# Substitutions in a nanobody against an IrrE N-terminal-like domain-containing protein

The target was a bacterial IrrE N-terminal-like domain-containing protein.

Target sequence: MNIAKRKALEIVNQYGSNLQDILDAESIGIIEYPLVDRLKELYFGDFIVLKVGLPESERKELIAHALGHHFLHAGNHLAASSGAYSWDKLQERQAEVFAAYLLMPKLRLTTRHFQTSISNLVEDYGITEKFAGFRLKLLEAYKQ

Starting nanobody, numbered sequentially along the chain: EVQLVESGGGLVQAGGSLRLSCVASGINIENDALAWYRQPPGNERDWVATIVADITKYADSVKGRFTVSRDNAKNTLYLQMNSLEPEDTATYYCWDLSRIIWGQGTLVTVSS

In silico complex, binder last:
């Protein structure tokens, strides 16, 4: 049983899947900052710093990813989107799984065609193609 | 050539203070997200402190004793370490999280 999936579904059941409602309930603030180079996000426990000018789809995914670290990885851990923590690969995977189920807790696919399913998820949930593909792989692996 | 070079480490008695410096060359760190990490002997690297914009954050083990700051005119990141304990013994690294580069480290040894 995947802990990240279970926790994400618990949070959705408790607070719904509206990210702002979850952030408010957990007293987490959002700060927009002109982060440089490839760094898009930093999580500091009580703040998430996001790069200015990101598309809404990426913002959602990054916020959900930071909430994964918040709920699964206790303490004021520094987390970054750049992959700077190679020793934290398990924790990063858990945060990715958490984010996928937080944003897309149940999937109701209308087609078996993989690329059409990705396009539908992108449109329906306002997420990136890469993230939609990841969620579909989780459906295949965990049957939900 | 892009480099981060730490300095200021050494041997200090418990209760003492040290200031570490991390001088950047080849880049301007003014808007970067910057951090200090440390690696105690025989252990994994631990996060110590981060500074981005006006925000500073500290590991619980160093709160109130350590202060991170930067001097943009000198292109330098600092870590002021006060009330040092033997458990603070480690190699300290500065890290530019924005560019994914880090220095070679400076050794701090705190004797009892």
């Amino acid at each position: 049983m995947n802990i990240a999936k279970r926790k994400a579904l618990e949070i959705v059941n408790q607070y719904g899947s509206n990210l702002q409602d979850i952030l408010d309930a957990e007293s987490i603030g959002i700060i927009e900052y002109p982060l440089v180079d490839r760094l898009k996000e930093l999580y500091f426990g009580d703040f998430i710093v996001l790069k200015v000018g990101l598309p809404e789809s990426e913002r959602k995914e990054l916020i959900a990813h930071a909430l994964g670290h918040h709920f699964l990885h206790a303490g004021n851990h520094l987390a970054a989107s750049s992959g700077a923590y190679s020793w934290d690969k398990l924790q990063e995977r858990q945060a990715e799984v958490f984010a996928a189920y937080l944003l897309m807790p149940k999937l109701r696919l209308t087609t078996r065609h993989f690329q059409t399913s990705i396009s539908n998820l992108v449109e329906d949930y306002g997420i990136t193609e890469k993230f939609a593909g990841f969620r579909l792989k989780l459906l295949e692996a965990y049957k939900q | 050539e892009v480099q981060l070079v730490e300095s200021g480490g050494g041997l200090v008695q418990a209760g003492g203070s040290l200031r570490l410096s991390c001088v950047a060359s080849g880049i301007n760190i003014e808007n970067d997200a910057l951090a200090w990490y440390r690696q105690p002997p025989g252990n994994e690297r631990d996060w110590v402190a981060t500074i981005v914009a006006d925000i500073t954050k500290y590991a619980d083990s160093v709160k109130g004793r350590f202060t991170v700051s930067r001097d943009n005119a000198k292109n330098t990141l600092y870590l002021q370490m006060n009330s040092l304990e033997p458990e603070d013994t480690a190699t300290y690294y500065c890290w530019d999280l924005s560019r994914i580069i880090w220095g070679q480290g400076t050794l701090v040894t705190v004797s009892s």

All structures and binding effects described here were predicted by computation, not measured in a laboratory.

## The CDR loops and the target's strands

The first variant, A33->S in the binder's CDR1, was strongly disfavored by the calculation. A33 had rested against target L42, whereas the serine variant could not be placed reliably on the target. A hydroxyl may have been poorly tolerated beside that nonpolar side chain. The starting design remained the template, the best design so far and the basis for the next variant.

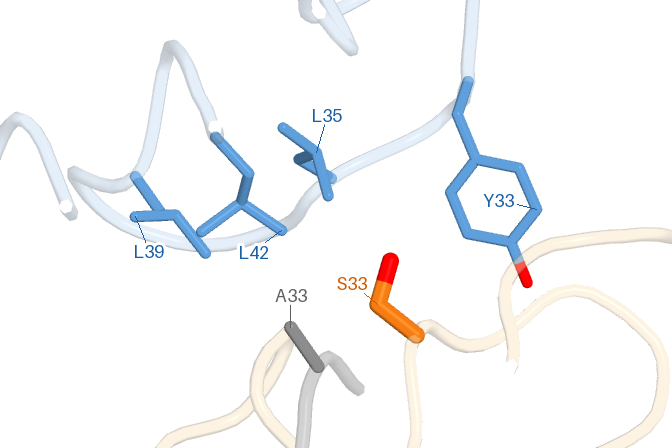
Binder A33->S near target Y33, L35, L39 and L42, with the old side chain gray, the new one orange and target residues blue. The close-ups each come from a single predicted structure, whose polar contacts are dashed; the text follows the consensus of the predictions, so the two can differ.

I100->R in CDR3 left predicted binding about the same. The isoleucine had only grazed target S82, and the arginine found no lasting partner. The binder shifted and exchanged some contacts for others, apparently an even trade, and the substitution was not kept.

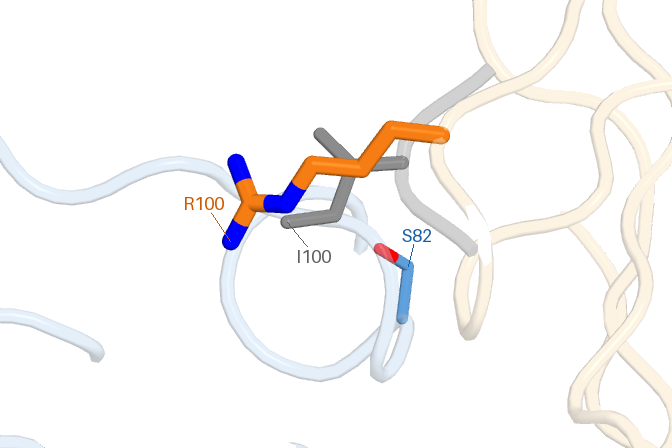
Binder I100->R beside target S82.

With N31->F/I55->L, the modelled interface improved. In CDR1, a hydrogen bond from N31 to target Y33 gave way to phenylalanine packing against target Y33 and P34, whose rings suit an aromatic neighbor. In CDR2, I55 had touched target I31 and F44, while leucine lay against F44 and F47. This variant alone could not divide the credit, and both substitutions entered the template.

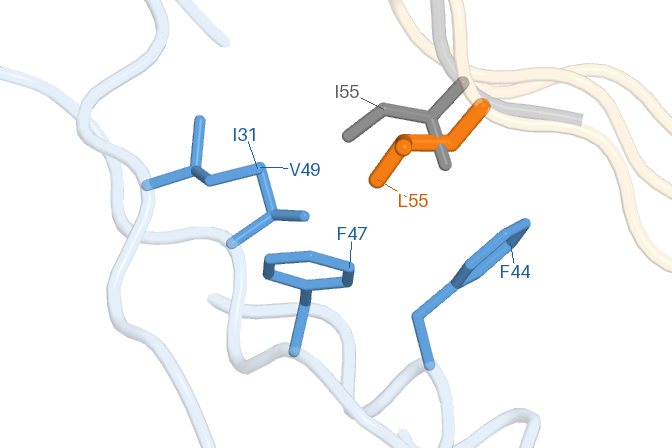
Binder I55->L among target I31, F44, F47 and V49.

The CDR2 variant K57->S was predicted to bind worse. Both side chains contacted target F44, and binder R99 gained a contact with target V36, so the contacts offered no clear explanation. Lysine's long aliphatic stem may have covered the ring better than serine could. K57 stayed.

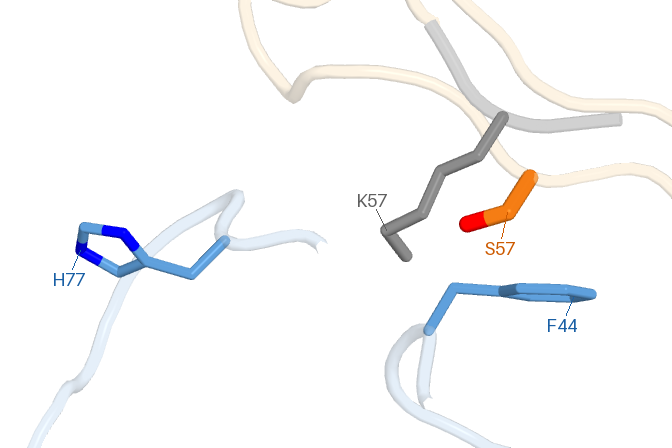
Binder K57->S with target F44 and H77.

## Around target Y33 and the adjoining loop

The calculation favored D32->S in CDR1, and it was carried forward. Neither residue did more than brush target V36, but the binder settled differently. Its F31 formed a main-chain hydrogen bond with target V36, its V52 exchanged target Y33 for V49, and its L97 reached target L42. Removing a negative charge near target D37 may have allowed this adjustment.

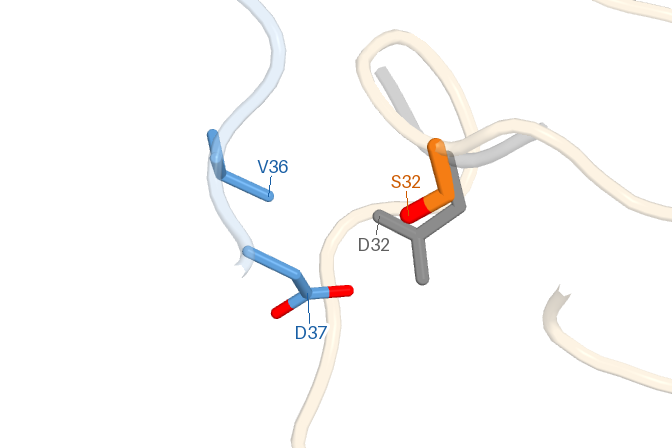
Binder D32->S near target V36 and D37.

The modelled interface deteriorated with A53->G in CDR2. Alanine had packed against target Y33, which glycine scarcely reached, although binder S98 gained a contact with target L39. Losing the methyl group probably cost packing and may have loosened the loop, so the template kept its alanine.

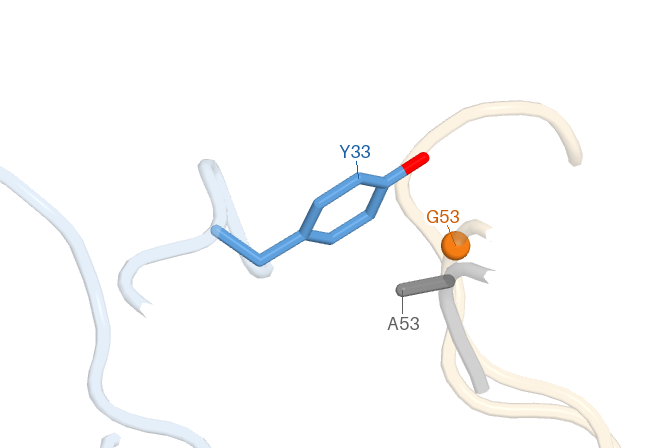
Binder A53->G beside target Y33.

F31->N/I100->P was predicted to bind much worse and was discarded. Asparagine retained contact with target P34 but lost the packing on Y33 and the main-chain bond to V36. Binder I100, which in this template lay against target Y85, became a proline that only skimmed target R38. The binder also moved, separating its V52 from target L42. Lost aromatic packing, a constrained CDR3 backbone or both could have been responsible.

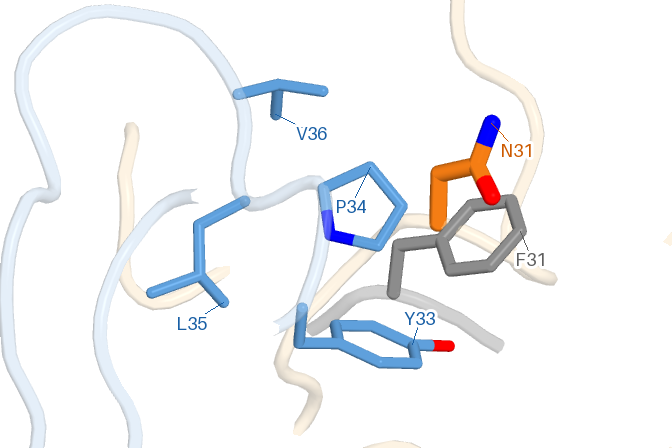
Binder F31->N with target Y33, P34, L35 and V36.

## The hydrophobic patch and its border

L55->I, which restored the original CDR2 residue, was disfavored. Both isomers touched target I31, F44 and F47, but with isoleucine the binder shifted. Its F31 lost the main-chain bond to target V36, and its K57 left target L78 while gaining a salt bridge to D46. Branching next to the backbone may have fitted this patch less well. Leucine was retained, and this isolated reversal suggested that it had contributed to the earlier paired gain.

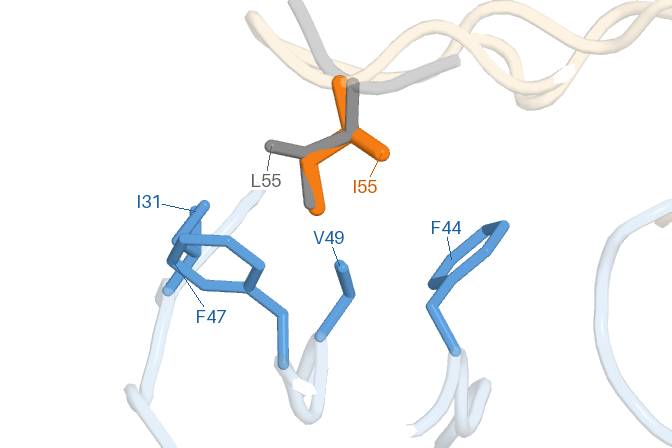
Binder L55->I among target I31, F44, F47 and V49.

With S98->K in CDR3, the modelled interface deteriorated sharply. Serine had made only glancing contact with target D37 and L39, whereas lysine packed against D37 and hydrogen-bonded to the backbone of target V36. These added contacts did not explain the result, though a long, charged side chain may have been hard to accommodate against the loop. The template was unchanged.

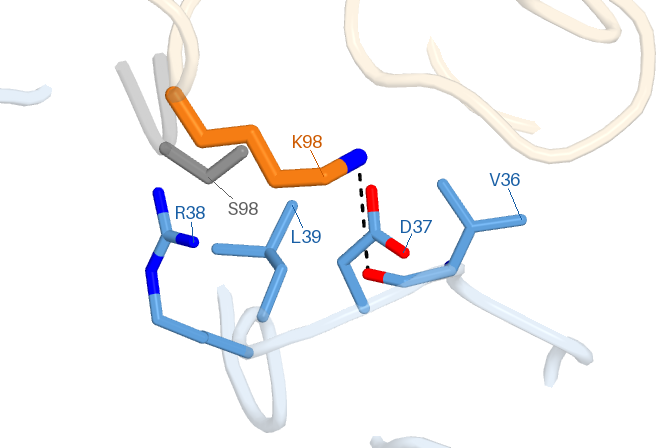
Binder S98->K along target V36, D37, R38 and L39.

L55->F was predicted to bind worse and was not kept. Phenylalanine met the same target residues as leucine, I31, F44 and F47, so its larger ring found no new partner. Taken with the isoleucine result, this suggested that shape mattered here as well as hydrophobicity.

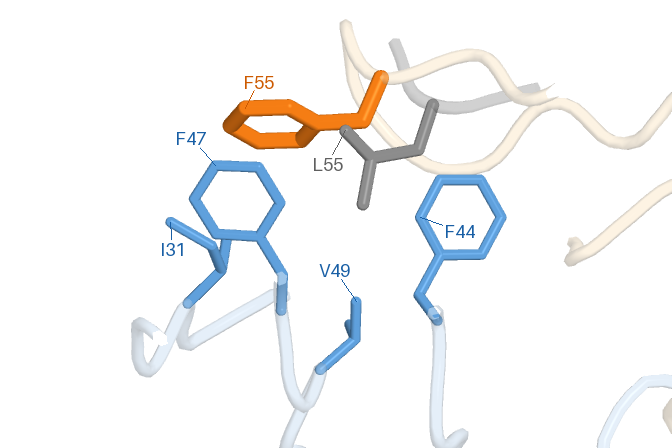
Binder L55->F with target I31, F44, F47 and V49.

The calculation strongly disfavored V52->W in CDR2. Valine had nestled among target L42, F44 and V49, but with tryptophan no dependable binding arrangement emerged. The indole was probably too bulky for this closely packed spot on the target's strands, and valine stayed.

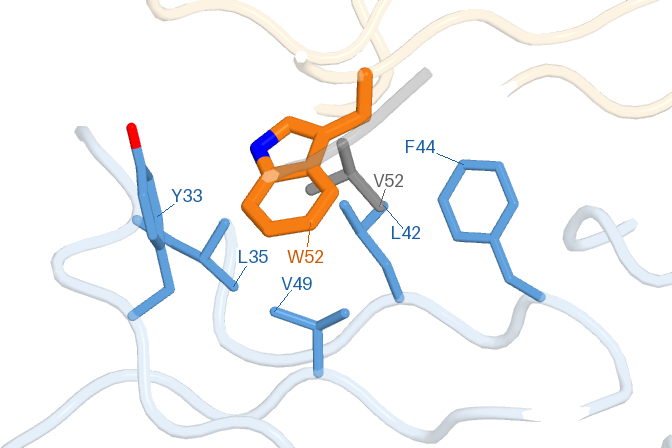
Binder V52->W amid target Y33, L35, L42, F44 and V49.

## The target loops around D37 and Y85

L97->W in CDR3 made little difference to predicted binding and was not adopted. Leucine had contacted target L42, while tryptophan lay against target A80 and A84 instead. Unlike binder position 52, this site seemed to have room for a large side chain, with the new packing roughly replacing the old.

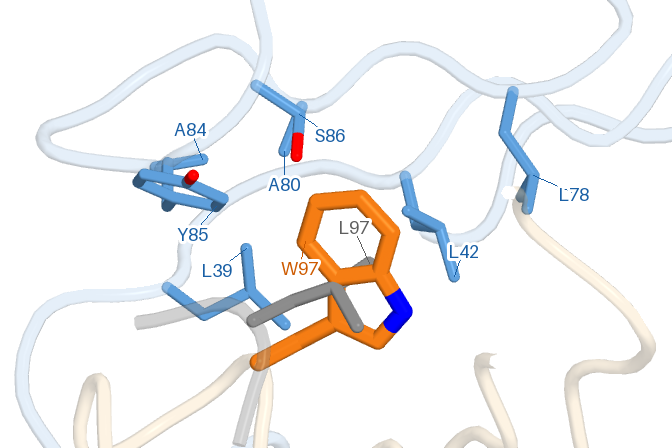
Binder L97->W with nearby target residues including L42, A80, A84 and Y85.

The modelled interface was also essentially no better or worse with D96->R. Binder D96 had sat close to the like charge of target D37, and arginine turned that encounter into a salt bridge. The cost of desolvating and ordering the charged groups may have offset their attraction. D96 remained in the template.

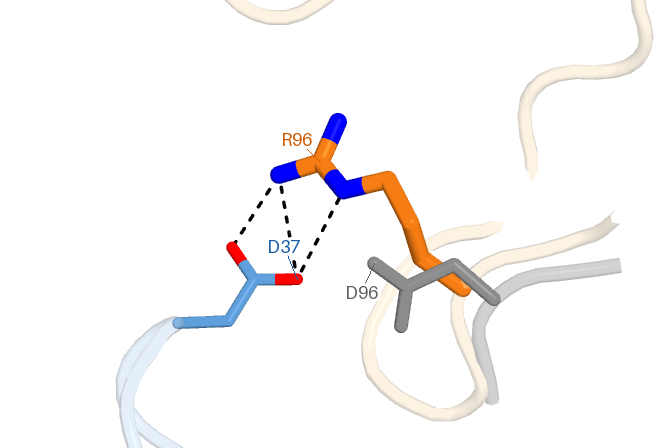
Binder D96->R beside target D37.

L97->R was predicted to bind better and became the template. Arginine preserved the contact with target L42, added packing on S86 and hydrogen-bonded to the backbone of Y85. As the binder shifted, its framework W47 met target A84, and its K57 gained packing on target Y85 and a salt bridge to D46. Losses included binder F31's main-chain bond to target V36 and binder R99's salt bridge to target D37. Arginine probably suited the site by combining a nonpolar stem with a far-reaching polar tip, which neither leucine nor tryptophan matched.

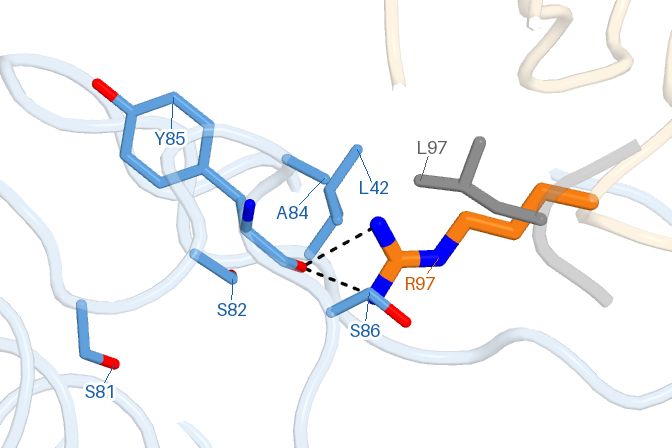
Binder L97->R with target L42, S81, S82, A84, Y85 and S86.

S98->V was disfavored by the calculation, and serine stayed. In this template serine packed against target V36 and L39. Valine kept both and added target D37, while binder R99 lost its packing on that residue. As with lysine, extra contact brought no benefit, suggesting that position 98 needed a small side chain.

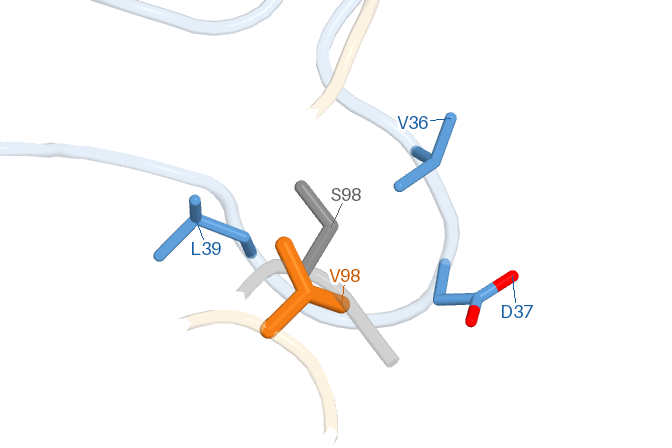
Binder S98->V against target V36, D37 and L39.

With F31->E/I100->V, the modelled interface deteriorated greatly, and the pair was dropped. Glutamate touched target V36 in place of Y33 and P34, and valine lacked even isoleucine's faint contact with target R38. Binder K57 also lost target Y85, and binder R97 lost target S86. Replacing an aromatic ring with an acid near target D37 was a plausible cause, although neither substitution was tested alone.

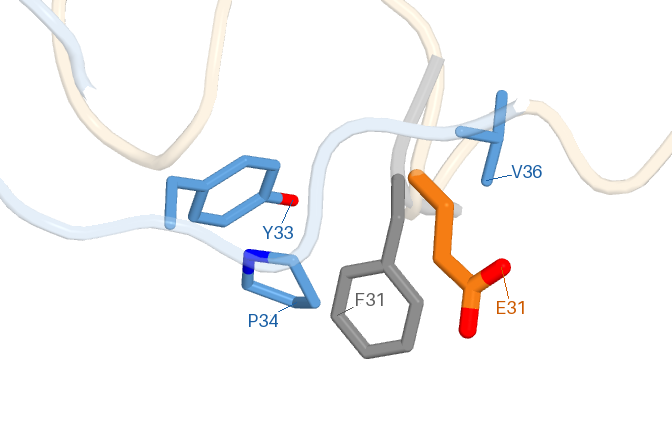
Binder F31->E near target Y33, P34 and V36.

## The interface as a whole

The best design carried N31->F/D32->S/I55->L/L97->R. It was predicted to bind far better than the starting nanobody, with a confidently modelled interface.

Final sequence: EVQLVESGGGLVQAGGSLRLSCVASGINIEFSALAWYRQPPGNERDWVATIVADLTKYADSVKGRFTVSRDNAKNTLYLQMNSLEPEDTATYYCWDRSRIIWGQGTLVTVSS

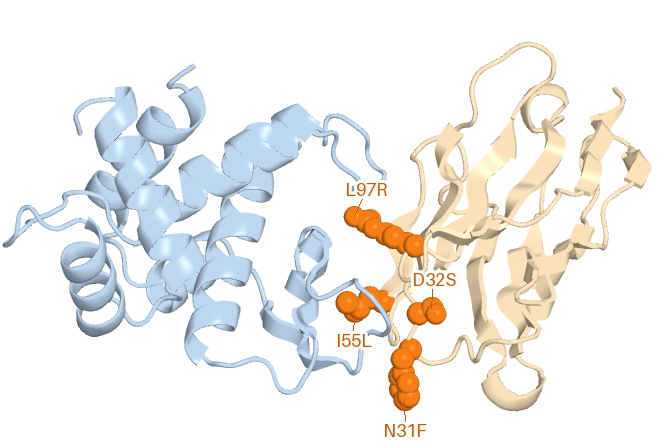
The final complex, with the target pale blue, the binder pale orange and side chains that differ from the start as orange spheres.

The predictions favored a binder that covered the target's hydrophobic strands with closely fitting CDR2 side chains: compact V52 against target Y33, L42, F44 and V49, the methyl of A53 on target Y33, and L55 against target I31, F44 and F47. Long, basic residues at binder positions 57 and 97 combined packing with polar bonds to target D46 and the Y85 backbone, respectively. Beside the target's V36 loop, serine was preferred at binder positions 32 and 98. An aromatic residue at binder position 31 appeared to suit target Y33 and P34, although that evidence came only from paired substitutions.

The calculations argued against a hydroxyl at binder position 33, great bulk at 52, glycine at 53, isoleucine or phenylalanine at 55, a short side chain at 57 and larger ones at 98. Arginine at 96 or 100 offered no predicted advantage, even when it formed a salt bridge at 96.